# Side-chain replacements in a minibinder against Flavobacterium TonB

The target was the energy transducer TonB from Flavobacterium.

Target sequence: MKKIILLILVFCAFQNAQSQTDSSKAQPNEDNSIYNSGGIEVKPEFKGGLNKFYEYIAKNYRSPDVPGLKGKLLISFVVEKDGSITDIKVLKDIGYGSGEEAIRILKNCPKWSPAEQNGKTVRCQFMLPIAIQTP

Starting binder sequence: SLFLRNLRAILREFDRMFARFPRQFREAVRRIVRNFEREMAEAAREGREEMREVLREFERAMAEAVRDYPPEARGIARQLIQVLRMLIEDQ

Structure prediction before any mutation:
Amino acid sequence: MKKIILLILVFCAFQNAQSQTDSSKAQPNEDNSIYNSGGIEVKPEFKGGLNKFYEYIAKNYRSPDVPGLKGKLLISFVVEKDGSITDIKVLKDIGYGSGEEAIRILKNCPKWSPAEQNGKTVRCQFMLPIAIQTP
Amino acid sequence: SLFLRNLRAILREFDRMFARFPRQFREAVRRIVRNFEREMAEAAREGREEMREVLREFERAMAEAVRDYPPEARGIARQLIQVLRMLIEDQ
Repeated sequence: MKKIILLILVFCAFQNAQSQTDSSKAQPNEDNSIYNSGGIEVKPEFKGGLNKFYEYIAKNYRSPDVPGLKGKLLISFVVEKDGSITDIKVLKDIGYGSGEEAIRILKNCPKWSPAEQNGKTVRCQFMLPIAIQTP
Repeated sequence: SLFLRNLRAILREFDRMFARFPRQFREAVRRIVRNFEREMAEAAREGREEMREVLREFERAMAEAVRDYPPEARGIARQLIQVLRMLIEDQ
């Protein structure tokens, strides 16, 4: 059985914020603070970038056996200081086990390069839309 | 409804992202978000165009709320708007 998942996620490029010319002087002095990827100086990154991450997902994702399913998942997770993935949440599910499968893939995900803020490695929340389309 | 459940989960997660900012800012954002959630619940019964109009109003209110705060707040607000737009268009 073949499943075709189209992961052309032009909207994921929206997380490439180029607003780092005047970095915030917010005063986070908490060692365990969680930053947001939309406002951070150095974003967390899968090896080879977001395109490679979607390739990893596409290779490993087991699509539901539901003809004509079309929709988007939204997954939130934390990239830890050591690059591990934690705190995986399904913020938008489309059912049929789709969210659970995304969690499985992220739990087995290779470590990312961690985020940085003010020259320090920090914990960072990342949001990932996943487009699901079955034949 | 599934839309409202998804909406609330998204809004709750973004509330956590603003936790590092001063209390006055957080309270202003929460007021804007509560009003938005109420209006969106009504708009969702009417149709996608009404939802888009409510989102545009929310975007304007958030832009004003973050205007005098560090660029990080603007980045978070921009991400929230993008996610909400995706939710609406995927309805």

All structures and binding outcomes below were computed, and none was measured experimentally.

## Glu13→Val and Glu72→Pro

The candidate carrying Glu13→Val and Glu72→Pro was predicted to fall far short of the template, the best design so far and here the starting binder. In helix 1, Glu13 had hydrogen-bonded to target Ser76 and Gln125, formed a salt bridge with Lys89 and rested against Leu91. In helix 4, Glu72 had touched target Gly39. The candidate could not be placed reliably on the target. Valine's short reach or proline's backbone constraint may have been responsible.

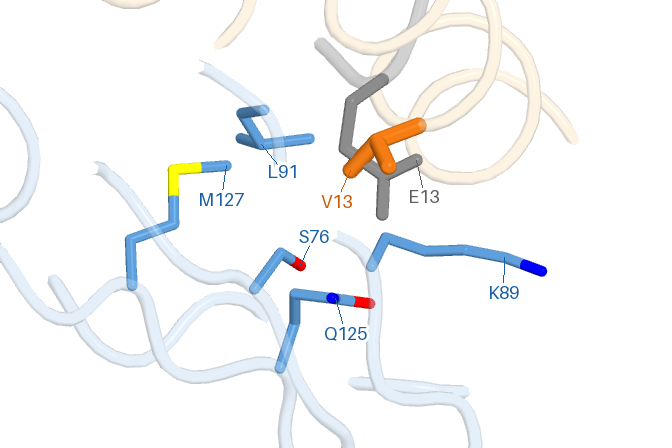
Glu13→Val with target Ser76, Lys89, Leu91 and Gln125; the old side chain is gray, the new one orange and target residues blue. The close-ups each come from a single predicted structure, whose polar contacts are dashed; the text goes by what most predictions agree on, which may be fewer bonds.

## Arg20→Gln

Arg20→Gln left predicted binding about the same, and the template was kept. Arg20, in a binder loop, had lain against target Ser33 and Tyr35, whereas glutamine found no lasting partner. The binder shifted and its Glu13 lost the hydrogen bond to target Gln125, suggesting that these contacts were dispensable.

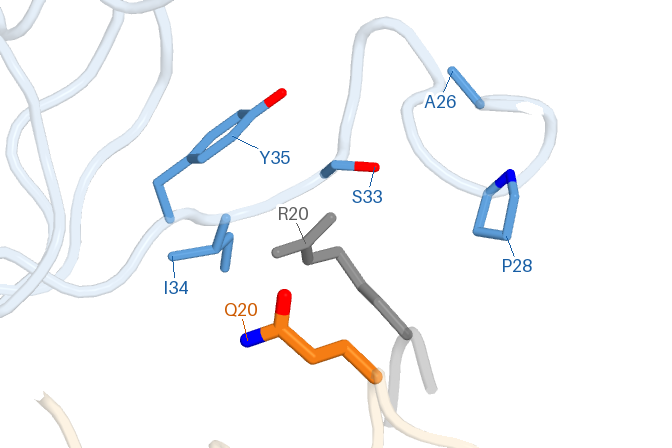
Arg20→Gln with target Ser33, Ile34 and Tyr35.

## Met17→Gln and Val83→Ala

With Met17→Gln and Val83→Ala, the binder was expected to bind far more strongly, and this candidate became the template. Met17 in helix 1 had contacted target Asn36, Gln125 and Met127. Glutamine stayed against Gln125 and hydrogen-bonded to Asn36, plausibly a better match for these polar neighbors. In helix 4, Val83 had touched target Leu74, whereas the smaller alanine met Met127. Binder Gln79 also reached Met127, and Pro71 reached target Asp22. Neither replacement was tested alone.

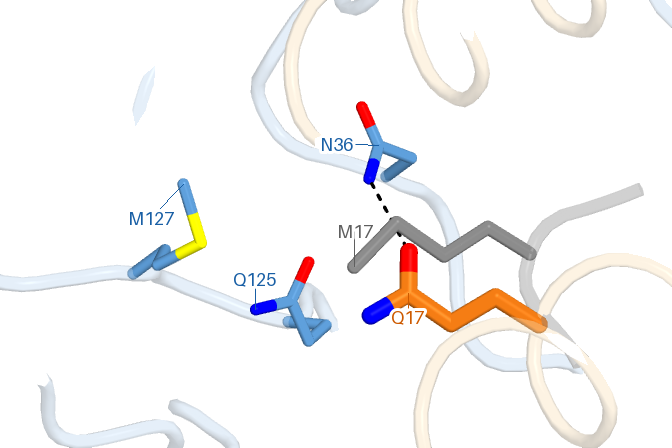
Met17→Gln with target Asn36, Gln125 and Met127.

## Ile10→Phe and Gln82→Asn

Next to the template, the candidate with Ile10→Phe and Gln82→Asn had far worse predicted binding and was discarded. Ile10 in helix 1 had rested against target Leu91, and Gln82 in helix 4 against target Phe14. No dependable arrangement of the complex emerged. The aromatic ring may have crowded the site by Leu91, although the shorter asparagine could also have contributed.

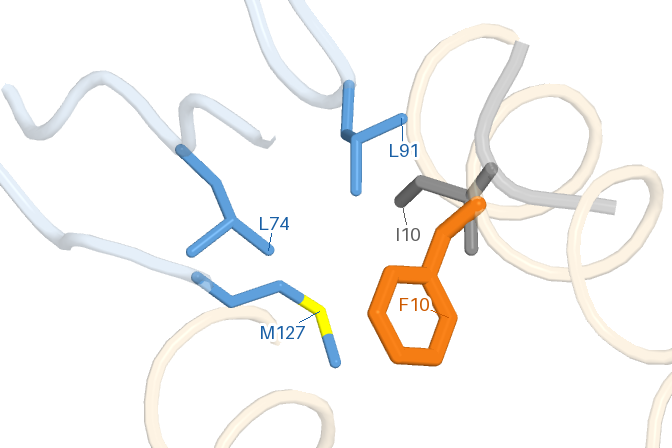
Ile10→Phe with target Leu74, Leu91 and Met127.

## Glu13→Tyr and Pro71→Leu

When Glu13→Tyr and Pro71→Leu were applied, modelled binding remained about level, and the template stood. Tyr13 gave up glutamate's hydrogen bond to target Ser76 and salt bridge with Lys89, but lay against Ser76, Leu91 and Gln125. Its broad ring may have compensated for the lost polar bonds. Leu71 in helix 4 touched target Asp22, as proline had.

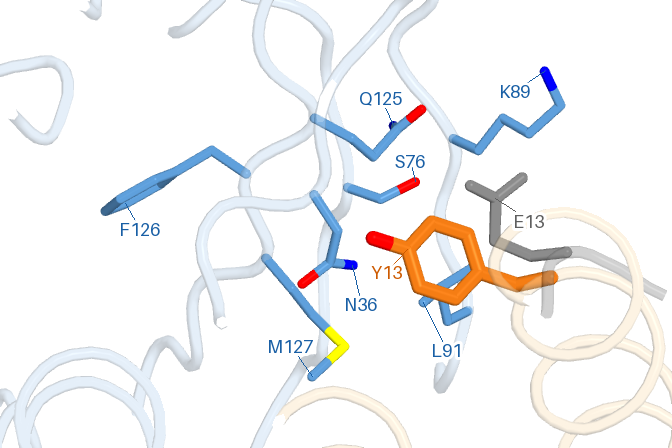
Glu13→Tyr with target Ser76, Lys89, Leu91 and Gln125.

## Phe14→Met and Glu72→Lys

Between the template and the candidate with Phe14→Met and Glu72→Lys, the predictions favored the template by a wide margin. Binder Phe14 in helix 1 had leaned on target Met127, and methionine held no persistent contact. Glu72 had only grazed target Gln27, Tyr35 and Asn36, and lysine merely brushed Ile34. The binder moved, separating its Glu13, Pro71 and Ile76 from target Lys89, Asp22 and Asn36, respectively. Either the missing ring or the reversed charge could have unsettled it.

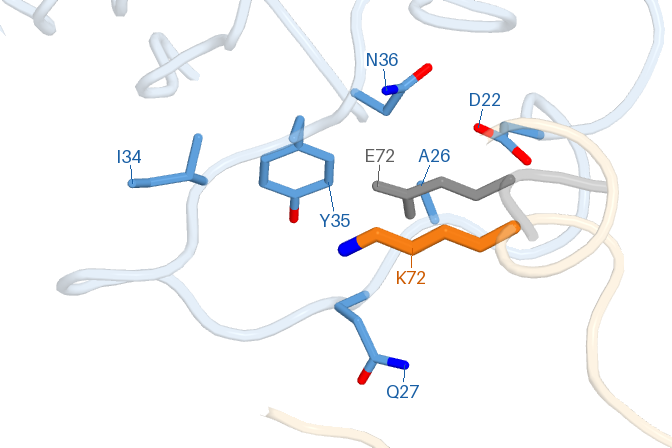
Glu72→Lys with target Gln27, Ile34, Tyr35 and Asn36.

## Gln17→Thr and Pro71→Phe

The candidate carrying Gln17→Thr and Pro71→Phe underperformed the template in predicted binding and was dropped. Thr17 scarcely reached target Asn36 and Gln125, and the hydrogen bond was gone, perhaps because threonine is short and lacks an amide. Phe71 lost proline's contact with target Asp22. Binder Ala83 also left target Met127.

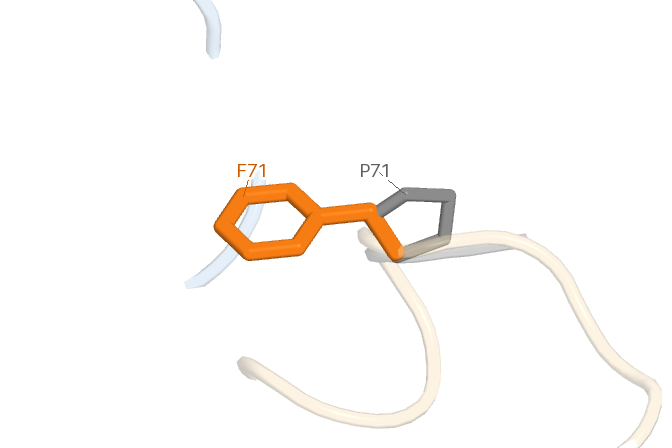
Pro71→Phe, with the old binder laid onto the new pose and no target residue near enough to draw.

## Glu72→His and Asp90→Tyr

Glu72→His with Asp90→Tyr greatly harmed predicted binding, so the template remained. His72 only skimmed target Gly38. Asp90 in helix 4 had contacted target Gly71, hydrogen-bonded to the Lys72 backbone and formed a salt bridge with Lys92. Tyrosine simply lay against Lys72. Binder Gln91 gained hydrogen bonds to both lysines, but Glu13 lost its salt bridge, and binder Phe14 and Ala83 left target Met127. Removing an acid beside these lysines was a plausible cause, though not an isolated one.

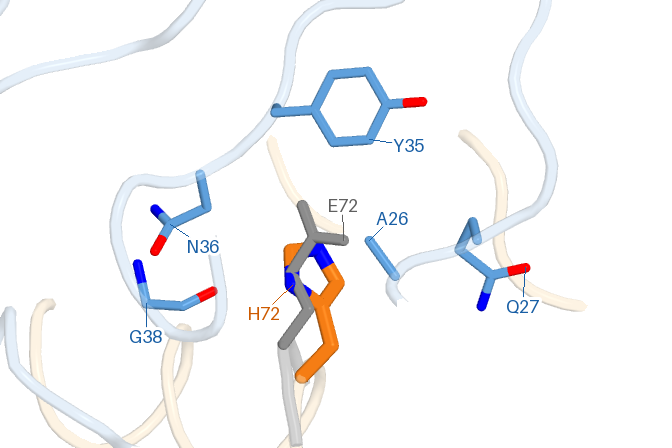
Glu72→His with target Tyr35, Asn36 and Gly38.

## Phe21→Tyr and Gln79→Glu

With Phe21→Tyr and Gln79→Glu, the binder was expected to bind less strongly, and neither replacement was retained. Binder loop residue Phe21 had grazed target Gln27, while tyrosine made no stable contact. In helix 4, Glu79 kept glutamine's contacts with target Asn36 and Met127 but lost the hydrogen bond to Ser37, possibly because a carboxylate cannot donate one. The binder shifted, and its Glu13 and Phe14 parted from target Lys89 and Met127.

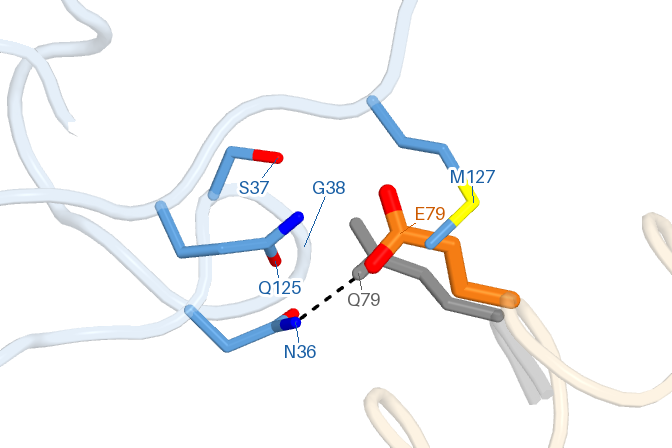
Gln79→Glu with target Asn36, Ser37 and Met127.

## Pro71→Arg

Next to the template, the Pro71→Arg candidate was predicted to bind about equally well and was not adopted. Arginine lost proline's contact with target Asp22 and formed no lasting pair with it, despite their opposite charges. That contact evidently mattered little.

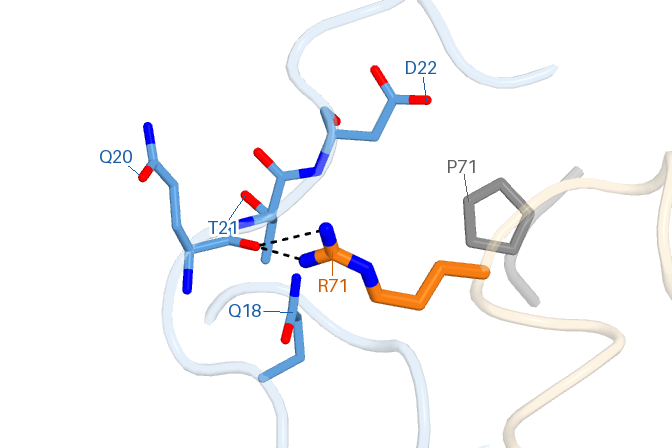
Pro71→Arg with target Gln20, Thr21 and Asp22.

## Gln82→Val and Leu87→Thr

When Gln82→Val and Leu87→Thr were introduced in helix 4, computed binding was essentially unchanged, as was the template. Val82 lost glutamine's contact with target Phe14, while Thr87 rested against target Lys92 as leucine had. Both positions appeared to tolerate smaller side chains, which made Phe10 the likelier cause of the earlier loss with Asn82.

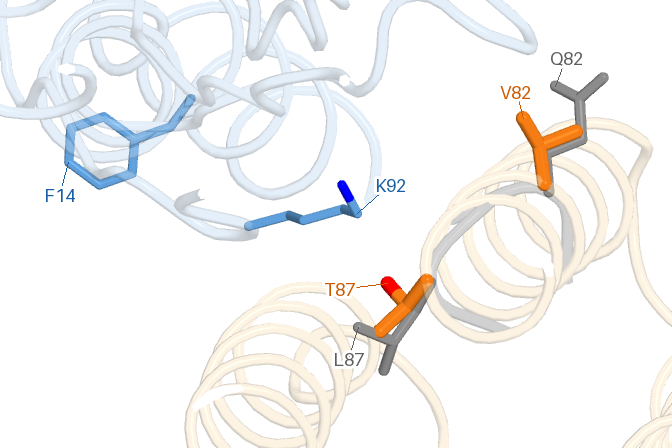
Leu87→Thr and Gln82→Val with target Phe14 and Lys92.

## Gln17→Asn and Glu72→Leu

Between the template and the candidate with Gln17→Asn and Glu72→Leu, neither was the clearly better predicted binder, and the template was kept. Asn17 hydrogen-bonded to target Gln125 instead of Asn36. Leu72 settled against target Gly39, where glutamate had only glancing contacts nearby. Binder Gln79 and Ala83 left target Met127, so gains and losses may have balanced.

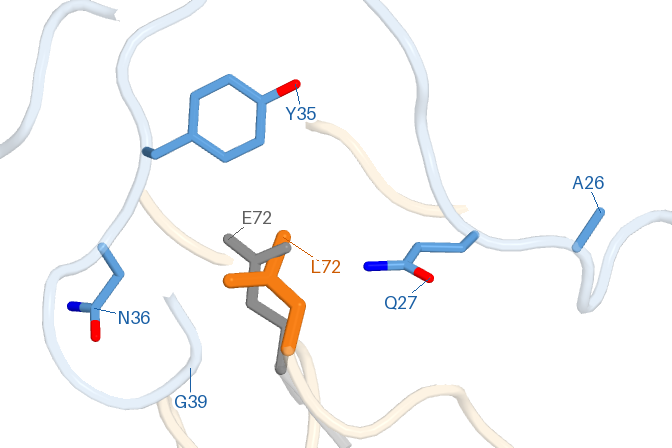
Glu72→Leu with target Tyr35, Asn36 and Gly39.

## Glu72→Gln

The candidate carrying Glu72→Gln outperformed the template in predicted binding and took its place. Where glutamate had hardly engaged the target loop, glutamine nestled against Tyr35, Asn36 and Gly39 and hydrogen-bonded to the backbone of the latter two. A neutral amide can both donate and accept hydrogen bonds, which probably suited this exposed backbone. Binder Arg78 also gained a hydrogen bond to the target Gly38 backbone, while Pro71 and Gln82 left target Asp22 and Phe14.

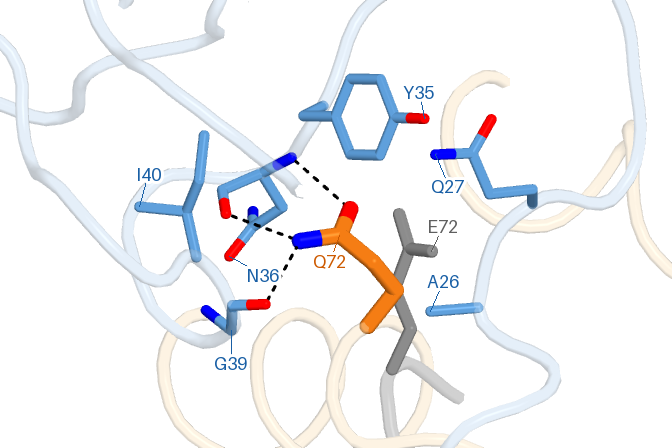
Glu72→Gln with target Tyr35, Asn36 and Gly39.

## Asn6→Asp

Asn6→Asp weakened predicted binding and was not carried forward. Both residues, in helix 1, touched target Lys92, but only asparagine hydrogen-bonded to the Asp93 backbone. Aspartate lacks the amide donor and may also have been repelled by Asp93. Binder Leu2 left target Ile94, and new contacts from Ile10 to target Leu74 and Glu13 to target Ser76 did not compensate.

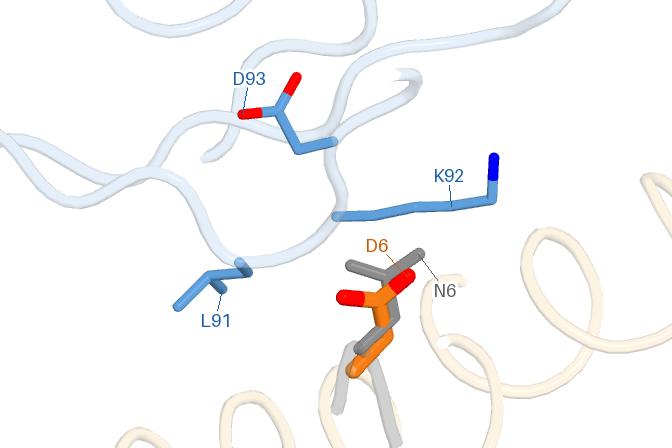
Asn6→Asp with target Leu91, Lys92 and Asp93.

## Pro71→Glu

With Pro71→Glu, the binder was expected to bind about as strongly, and the template stood. Proline had just brushed target Gly39, whereas glutamate lay against Gly39 and Asn16. The added contact brought no evident benefit, consistent with a permissive position.

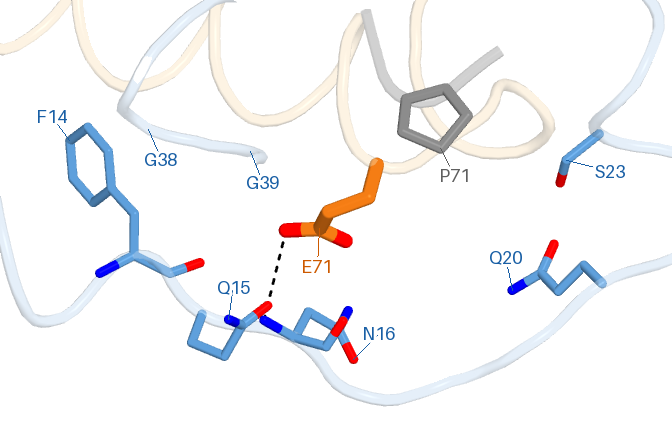
Pro71→Glu with target Asn16, Gly38 and Gly39.

## Arg16→Lys and Arg20→Pro

Next to the template, the candidate with Arg16→Lys and Arg20→Pro showed similar modelled binding and was not adopted. Lys16 in helix 1 kept arginine's salt bridge with target Asp87 and its proximity to the like-charged Lys89, but lost a hydrogen bond to Gln125. Pro20 traded a hydrogen bond to the target Ile34 backbone for contact with Pro28. Neither bond appeared essential.

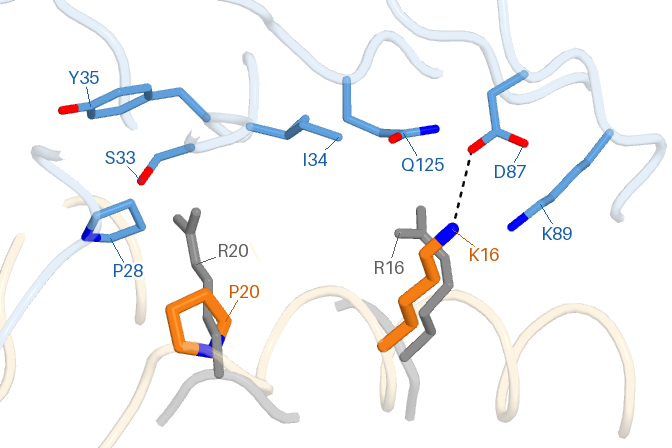
Arg16→Lys and Arg20→Pro with target Pro28, Ile34, Asp87, Lys89 and Gln125.

## Final design and target preferences

The best design combined Met17→Gln, Val83→Ala and Glu72→Gln, and was predicted to bind far better than the starting binder.

Final binder sequence: SLFLRNLRAILREFDRQFARFPRQFREAVRRIVRNFEREMAEAAREGREEMREVLREFERAMAEAVRDYPPQARGIARQLIQALRMLIEDQ

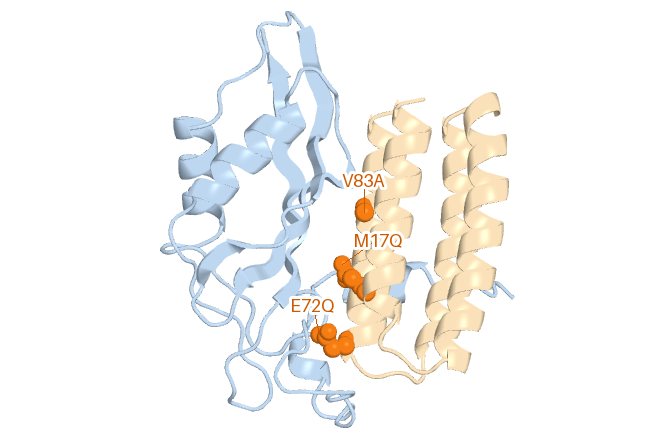
The final complex, with the target pale blue, the binder pale orange and side chains that differ from the start as orange spheres.

The predictions favored neutral amides facing the target loop from Tyr35 to Gly39, most clearly binder Gln72, with support from Gln17 and Gln79. Binder Asn6 was likewise preferred beside the target Asp93 backbone. Along the target strands, the favored design placed Ile10 against Leu91, Phe14 and Ala83 against Met127, and Met86 against Leu74 and Pro129. Its Glu13, Arg16 and Asp90 paired with target Lys89, Asp87 and Lys92, respectively, although Tyr13 and Lys16 were tolerated. Binder positions 20, 71, 82 and 87 accepted other side chains.

The predictions argued against replacing the amides at binder positions 6 and 72 with acids. On the weaker evidence of paired replacements, they also disfavored Phe10, Val13, Met14, Thr17, Glu79 and Tyr90, as well as proline, lysine or histidine at position 72.